# Side-chain changes in a minibinder against a DUF695 domain-containing protein

Our target was a DUF695 domain-containing protein, possibly just one domain of it: MGFLDALFGKSRPPKARLEKLFALSTAAVPFAELGWTPAGRCGLTLKPATSLDFRSAAEELKELLHLAVKETKTRMEIRDDEYRYRWLLFEDPDWDDLVALVHMAAQTLADNGYDTQLLAAVFPFKGPGGEKLYIIYNYKRGSFYPYLPTGKEGRDHNTELRLFTLLEKELPWEKDVSFWYPIRNCPV

Our starting binder had 67 residues: RRRRRRRRRRVRRKLIRYYRQQMRVLREEIEALEEAGADDDESRRRLRTNRAGFHWYSSLLARVERN

A model of the two together, with the target as the first chain:
Amino acid sequence: MGFLDALFGKSRPPKARLEKLFALSTAAVPFAELGWTPAGRCGLTLKPATSLDFRSAAEELKELLHLAVKETKTRMEIRDDEYRYRWLLFEDPDWDDLVALVHMAAQTLADNGYDTQLLAAVFPFKGPGGEKLYIIYNYKRGSFYPYLPTGKEGRDHNTELRLFTLLEKELPWEKDVSFWYPIRNCPV
Amino acid sequence: RRRRRRRRRRVRRKLIRYYRQQMRVLREEIEALEEAGADDDESRRRLRTNRAGFHWYSSLLARVERN
């Protein structure tokens, strides 16, 4: 069972918690002090609904995002994967643009009644040795968790726990480690 | 051509409305936190992040209105 299936497969999905995402807007500074800098890209993943109302809301979102990314000079891509999950992908060296565009996309869906379709927001960071750290926001739980993959199947859990501890006051972290799902084949 | 221009103007107005709405919500939350006077770590974090969000939407609004 993949990462997205675990997030979406609940029998009664909880309401998305969008407000905590903005903790990221100031967190880049303490991350950088520990040697982790934003990679200049991010992604928002969601499960599209099949209704005509959802299709209309998704079209409205595309129109708003197209204008917003033009104003911020952000590269945007919308990608559906083989499991029918949708990724909104953004590339911009300006960290504030990335956080705000993800928030805007999520808020637009929530305002149209589709917050239950939101799964995760994913923010890659680069480490001093070229490591790739993912900071992931779980919309269903309203919390962040770190994921630092090593090789094909491993993760550096010691570093993940150290970041969780050192940055305790900067982000609303996921305290139940069993919800620190790995991401396979992440597009960002 | 005329339909595309009208649609772009409508979308632009929606975007401006959205930025203004987010600023109002953030302003109200900032004011509530300031009036409560709580000085714990969670309250400080919420205040800091809400202020950052407000300033970011203000910047986006200025960019859109300039164009």
């Amino acid at each position: 069972m993949g990462f997205l299936d675990a997030l979406f497969g609940k029998s009664r999905p909880p309401k998305a918690r969008l407000e905590k995402l903005f903790a990221l807007s100031t967190a880049a500074v303490p991350f950088a002090e520990l040697g982790w800098t934003p990679a200049g890209r991010c992604g928002l993943t969601l499960k599209p609904a099949t209704s005509l109302d959802f299709r209309s809301a998704a079209e409205e979102l595309k129109e708003l995002l197209h204008l917003a990314v033009k104003e911020t000079k952000t590269r945007m891509e919308i990608r559906d994967d083989e499991y029918r999950y949708r990724w909104l992908l953004f590339e911009d060296p300006d960290w504030d643009d990335l956080v705000a565009l993800v928030h805007m996309a999520a808020q637009t869906l929530a305002d149209n009644g589709y917050d239950t379709q939101l799964l995760a927001a994913v923010f890659p960071f680069k480490g001093p040795g070229g490591e790739k750290l993912y900071i992931i926001y779980n919309y269903k739980r309203g919390s962040f968790y770190p994921y630092l993959p090593t090789g094909k199947e491993g993760r550096d859990h010691n570093t993940e726990l150290r970041l969780f501890t050192l940055l305790e006051k900067e982000l609303p972290w996921e305290k139940d480690v069993s919800f620190w799902y790995p991401i396979r084949n992440c597009p960002v | 051509r005329r339909r595309r221009r009208r649609r772009r103007r409508r979308v632009r107005r929606k975007l401006i409305r959205y930025y203004r709405q987010q600023m109002r919500v953030l302003r109200e939350e900032i004011e509530a936190l300031e009036e409560a006077g709580a000085d714990d770590d969670e309250s400080r974090r919420r205040l800091r992040t809400n202020r950052a969000g407000f300033h970011w939407y203000s910047s986006l609004l200025a960019r859109v209105e300039r164009n």

The site was mostly helical. The binder's first helix lay against target Leu64, Leu67 and Met104, while its second ran past Phe22, Ala100 and His103, with charged residues around the edges. All structures and outcomes here were computed, so take them as plausible estimates rather than measurements. Each trial was built on, and compared with, the best design so far, the working design.

## Trial 1: Methionine in place of Leu15

We begin in the first helix, where binder Leu15 nestled among target Leu64, Leu67, Ala68 and Met104. With methionine there, the design ranked worse. It could not be placed confidently on the target, leaving no contacts to explain why.

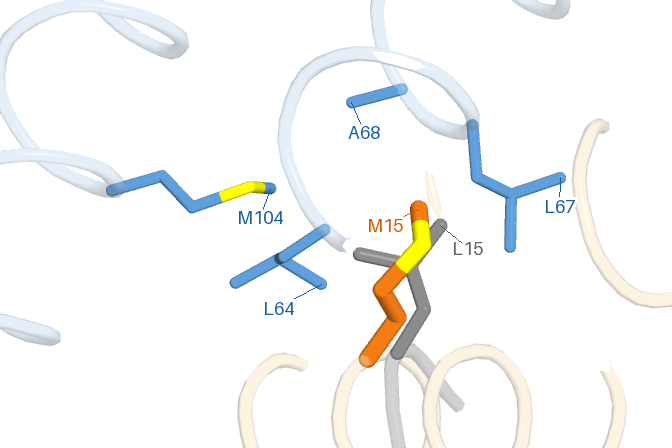
Methionine (orange) in place of Leu15 (gray), with target Leu64, Leu67, Ala68 and Met104 (blue). Throughout, dashed lines are the polar contacts of just the one model drawn; some don't hold up in repeat predictions, and the text doesn't count them.

## Trial 2: Lysine in place of Arg10, arginine in place of Asn67

Binder Arg10 formed a salt bridge with target Glu63, and the terminal Asn67 hydrogen-bonded to target Glu71. Changing both left predicted affinity about the same. Neither replacement held a steady contact, suggesting that these polar links contributed little.

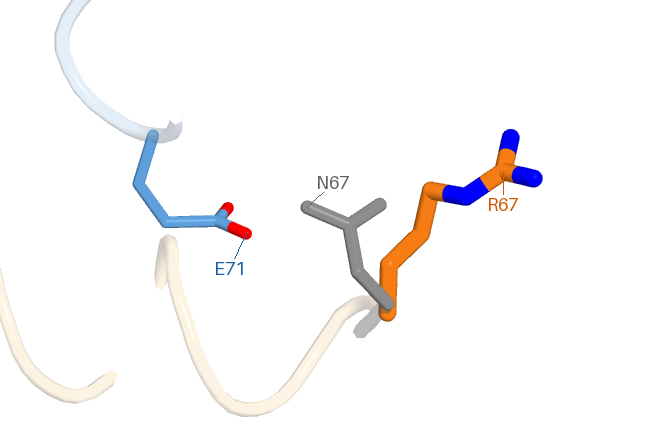
Arginine in place of Asn67, with target Glu71.

## Trial 3: Valine in place of Trp56

In the second helix, Trp56 rested on target Asp96 and Ala100. With valine, predicted affinity was far higher, and this became the working design. Val56 kept both contacts and added target Phe22, while binder Arg45 reached target Leu171. The smaller side chain probably let the helix settle more comfortably.

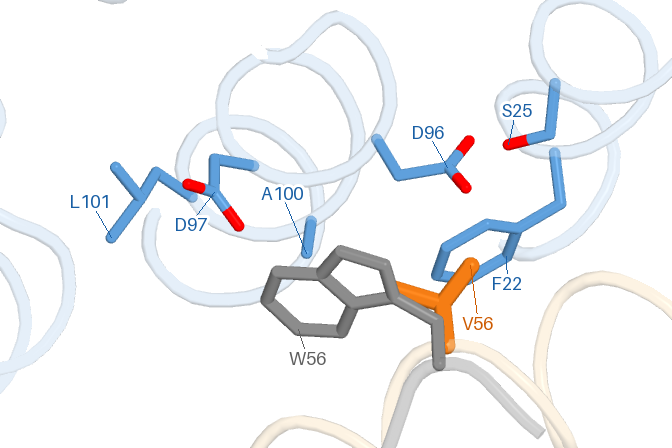
Valine in place of Trp56, with target Phe22, Asp96 and Ala100.

## Trial 4: Methionine in place of Leu15, alongside Val56

Leu15 still touched target Leu64, Leu67, Ala68 and Met104. On this background, methionine was predicted to be harmful. It retained the first three contacts but missed Met104; perhaps branched leucine fitted this hydrophobic patch better than a flexible chain.

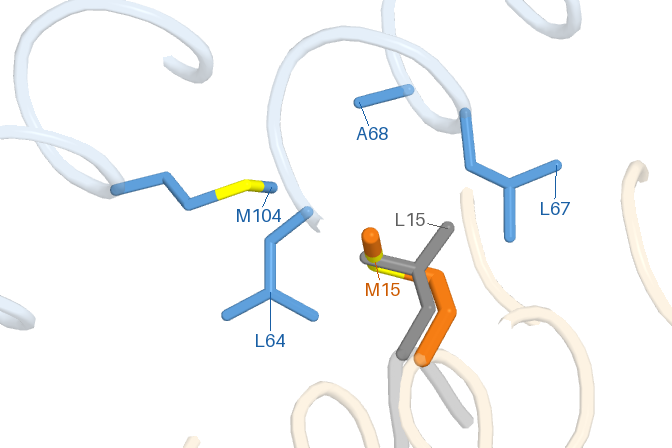
Methionine in place of Leu15, with target Leu64, Leu67, Ala68 and Met104.

## Trial 5: Arginine in place of Leu15, histidine in place of Asn50

Leu15 occupied that same patch, while Asn50, in the second helix, only grazed target Glu19. The pair of changes ranked far worse, and no reliable binding arrangement emerged. Burying a charge among hydrophobic residues was the likely problem, though the two changes were not separated.

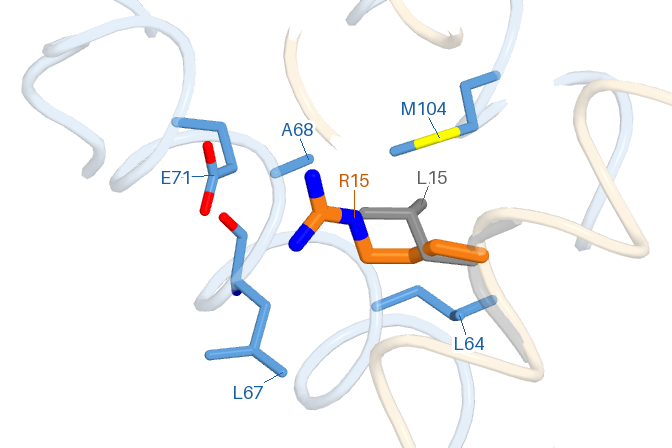
Arginine in place of Leu15, with target Leu64, Leu67, Glu71 and Met104.

## Trial 6: Phenylalanine in place of Thr49

Thr49, in the second helix, lay against target Lys20, Phe22 and Ala23. Phenylalanine was predicted to be harmless, but was not kept. The ring added target Glu19 and Pro172, while binder Arg45 lost its packing and binder Asp41 its salt bridge. Gains and losses may have cancelled.

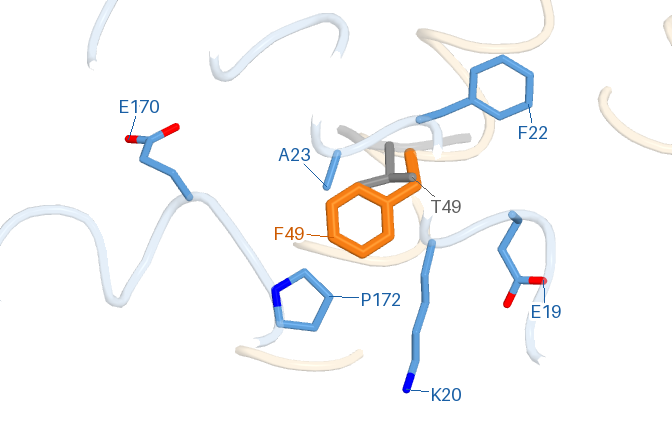
Phenylalanine in place of Thr49, with target Glu19, Phe22, Ala23 and Pro172.

## Trial 7: Leucine in place of Val11, glutamate in place of Arg63

Val11 touched target Glu63, Leu64 and Leu67, and binder Arg63 paired with target Asp97. The ranking hardly moved, so the working design stood. Leu11 touched only target Glu63, and the Asp97 bridge disappeared. A new bridge from binder Lys14 to target Glu60 possibly compensated.

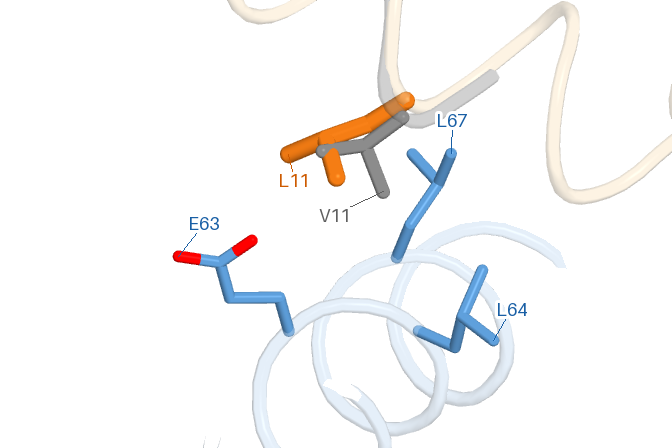
Leucine in place of Val11, with target Glu63, Leu64 and Leu67.

## Trial 8: Glutamine in place of Arg46

Arg46, in the second helix, had no lasting partner on the target. Predicted affinity with glutamine was essentially unchanged. It found no partner either, so this charge seemed dispensable.

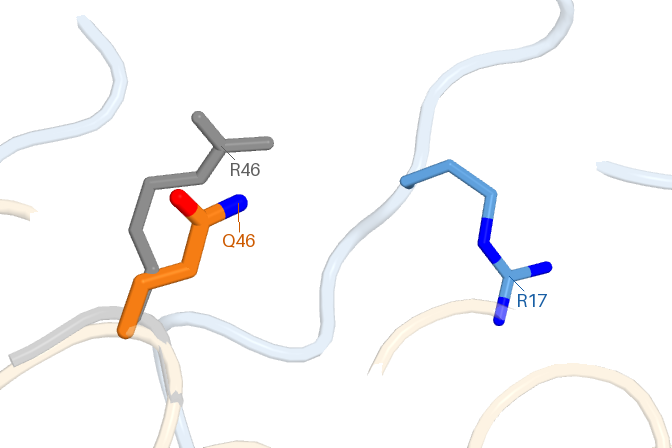
Glutamine in place of Arg46, with target Arg17.

## Trial 9: Methionine in place of Tyr18

Back in the first helix, Tyr18 leaned on target Met104 and hydrogen-bonded to its backbone. Methionine ranked better and was carried forward. It still touched Met104, although binder Leu15 no longer did, and binder Gln22 now met target Gln107. Nonpolar packing may have suited this spot better than a hydroxyl group.

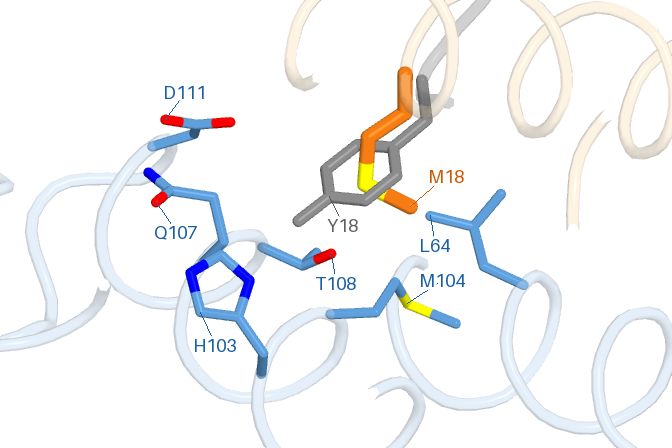
Methionine in place of Tyr18, with target Met104 and Gln107.

## Trial 10: Tryptophan in place of Tyr57, glutamine in place of Asn67

Tyr57 sat against target Phe22 and His103, hydrogen-bonding to His103 and the Met104 backbone; binder Asn67 merely brushed target Glu71. Predicted affinity came out far lower. Trp57 contacted all three of tyrosine's partners but made neither hydrogen bond, and Gln67 stayed peripheral. The lost bonds were a plausible cause, although neither change was tested alone.

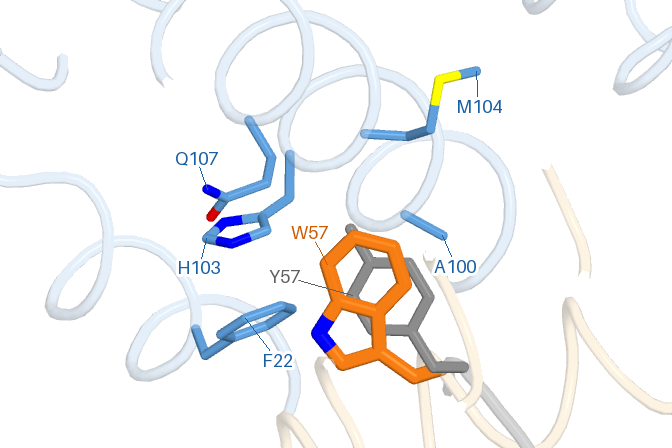
Tryptophan in place of Tyr57, with target Phe22, His103 and Met104.

## Trial 11: Histidine in place of Arg45

Early in the second helix, Arg45 rested against target Pro172. Histidine ranked about the same. It only skimmed target Ala23, Lys169, Glu170 and Leu171, which suggested that close packing at this edge was optional.

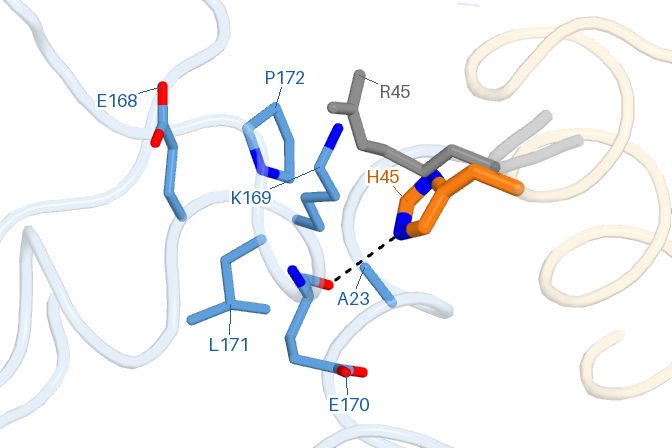
Histidine in place of Arg45, with target Ala23 and Lys169 through Pro172.

## Trial 12: Phenylalanine in place of Leu15

At this stage Leu15 contacted target Leu64, Leu67 and Ala68. Phenylalanine was predicted to be very harmful. The binder shifted, the ring lay on target Leu64 and Met104, and binder Val11, Met18 and Gln22 each lost a contact. The ring was probably too bulky for the space leucine had filled.

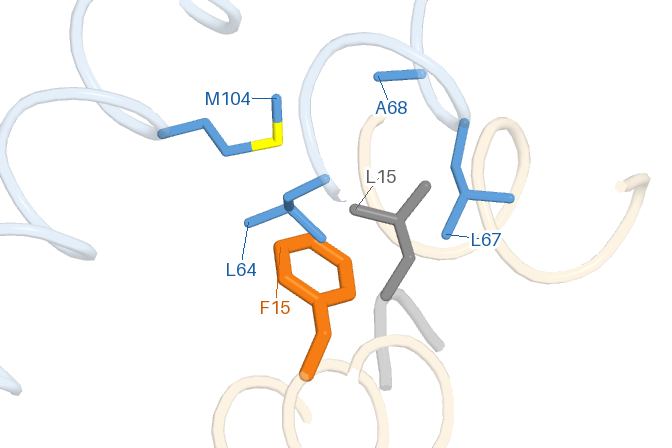
Phenylalanine in place of Leu15, with target Leu64, Leu67, Ala68 and Met104.

## Trial 13: Phenylalanine in place of Met18, tryptophan in place of Leu60

Met18 touched target Met104, and on the binder's other helix Leu60 touched target Ala100. Together the changes gave higher predicted affinity, and both entered the working design. Phe18 spanned target Met104 and Gln107, while Trp60 covered target Asp97, Ala100 and Leu101 and hydrogen-bonded to Asp97. Binder Leu15 also regained Met104. The rings probably filled spare room, but neither can be credited alone.

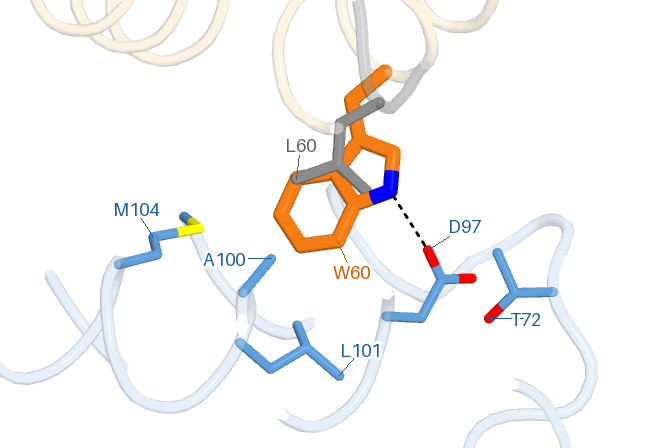
Tryptophan in place of Leu60, with target Asp97, Ala100 and Leu101.

## Trial 14: Threonine in place of Val11

Val11 lay across target Glu63, Leu64 and Leu67. Threonine made no real difference to the ranking and was not adopted. It preserved those contacts, presumably because it shares valine's branched shape.

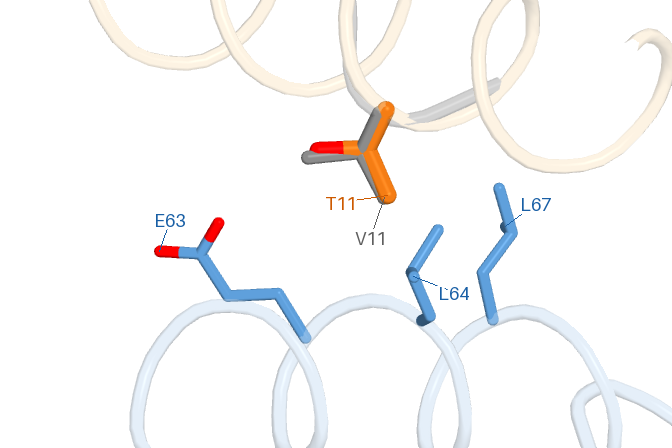
Threonine in place of Val11, with target Glu63, Leu64 and Leu67.

## Trial 15: Leucine in place of Glu29

Glu29, in the first helix, made no consistent contact with the target. Leucine was predicted to be neutral. It reached target Glu19, while the bridge from binder Lys14 to target Glu60 lapsed. A charged neighbor may have offered leucine little reward.

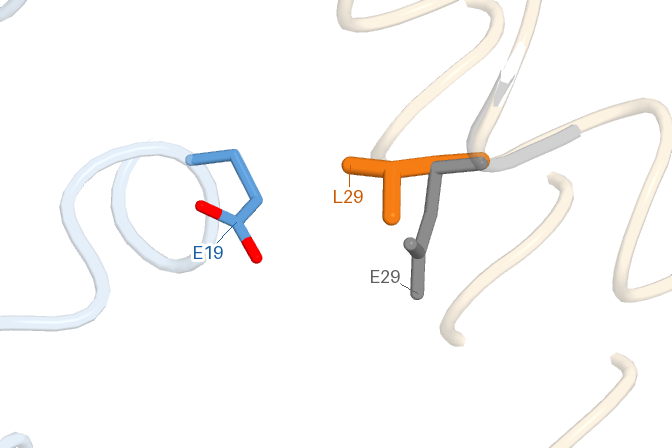
Leucine in place of Glu29, with target Glu19.

## Trial 16: Methionine in place of Arg63

Binder Arg63 now hydrogen-bonded to the backbone of target Ala68. With methionine, predicted affinity stayed roughly level. The new side chain rested on target Glu71, and binder Trp60 reached target Thr72, apparently an even trade of polar contacts for packing.

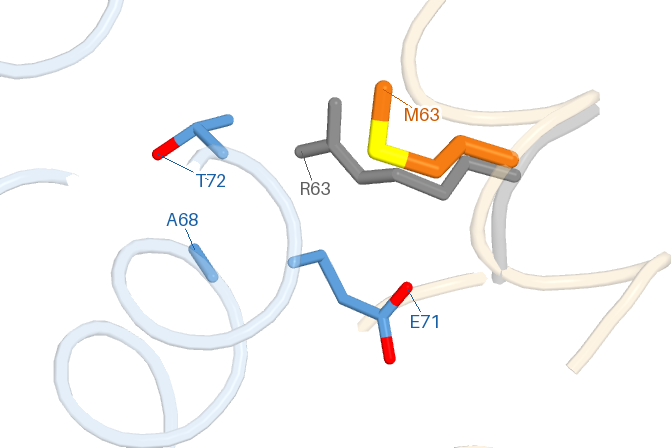
Methionine in place of Arg63, with target Ala68, Glu71 and Thr72.

## Trial 17: Glutamate in place of Asp41, tyrosine in place of Asn50

Asp41 formed a salt bridge with target Lys169, and binder Asn50 just reached target Glu19. The double change ranked on a par with the working design. Glu41 kept the bridge, as expected for another acid, and Tyr50 lay against Glu19, seemingly to little benefit.

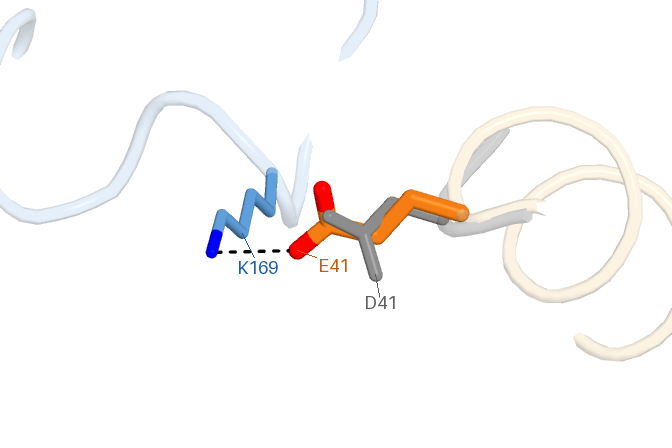
Glutamate in place of Asp41, with target Lys169.

## What this target wanted from a binder

The best design came from trial 13 and ranked far better than the start, with a confidently predicted interface. It carried phenylalanine in place of Tyr18, valine in place of Trp56 and tryptophan in place of Leu60.

Here is its sequence: RRRRRRRRRRVRRKLIRFYRQQMRVLREEIEALEEAGADDDESRRRLRTNRAGFHVYSSWLARVERN

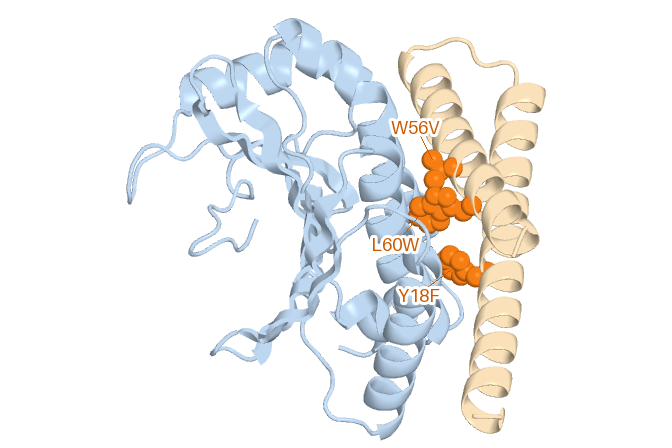
The final complex, with the target pale blue, the binder pale orange and side chains differing from the start as orange spheres.

So what should you take away? On the first helix, the predictions favored leucine at position 15, against target Leu64, Leu67 and Ala68, and a nonpolar residue at 18, against target Met104. On the second, they favored small valine at 56, near target Ala100, and tyrosine at 57, hydrogen-bonded to target His103 and the Met104 backbone. Tryptophan at 60, reaching target Asp97, was favored in company with Phe18.

The predictions argued against methionine or phenylalanine at 15 and tryptophan at 56. Arginine at 15 and tryptophan at 57 also looked risky, though each appeared only with another change. Around the rim, altered salt bridges and added contacts were tolerated without predicted gain, so the central positions appeared to carry the interface.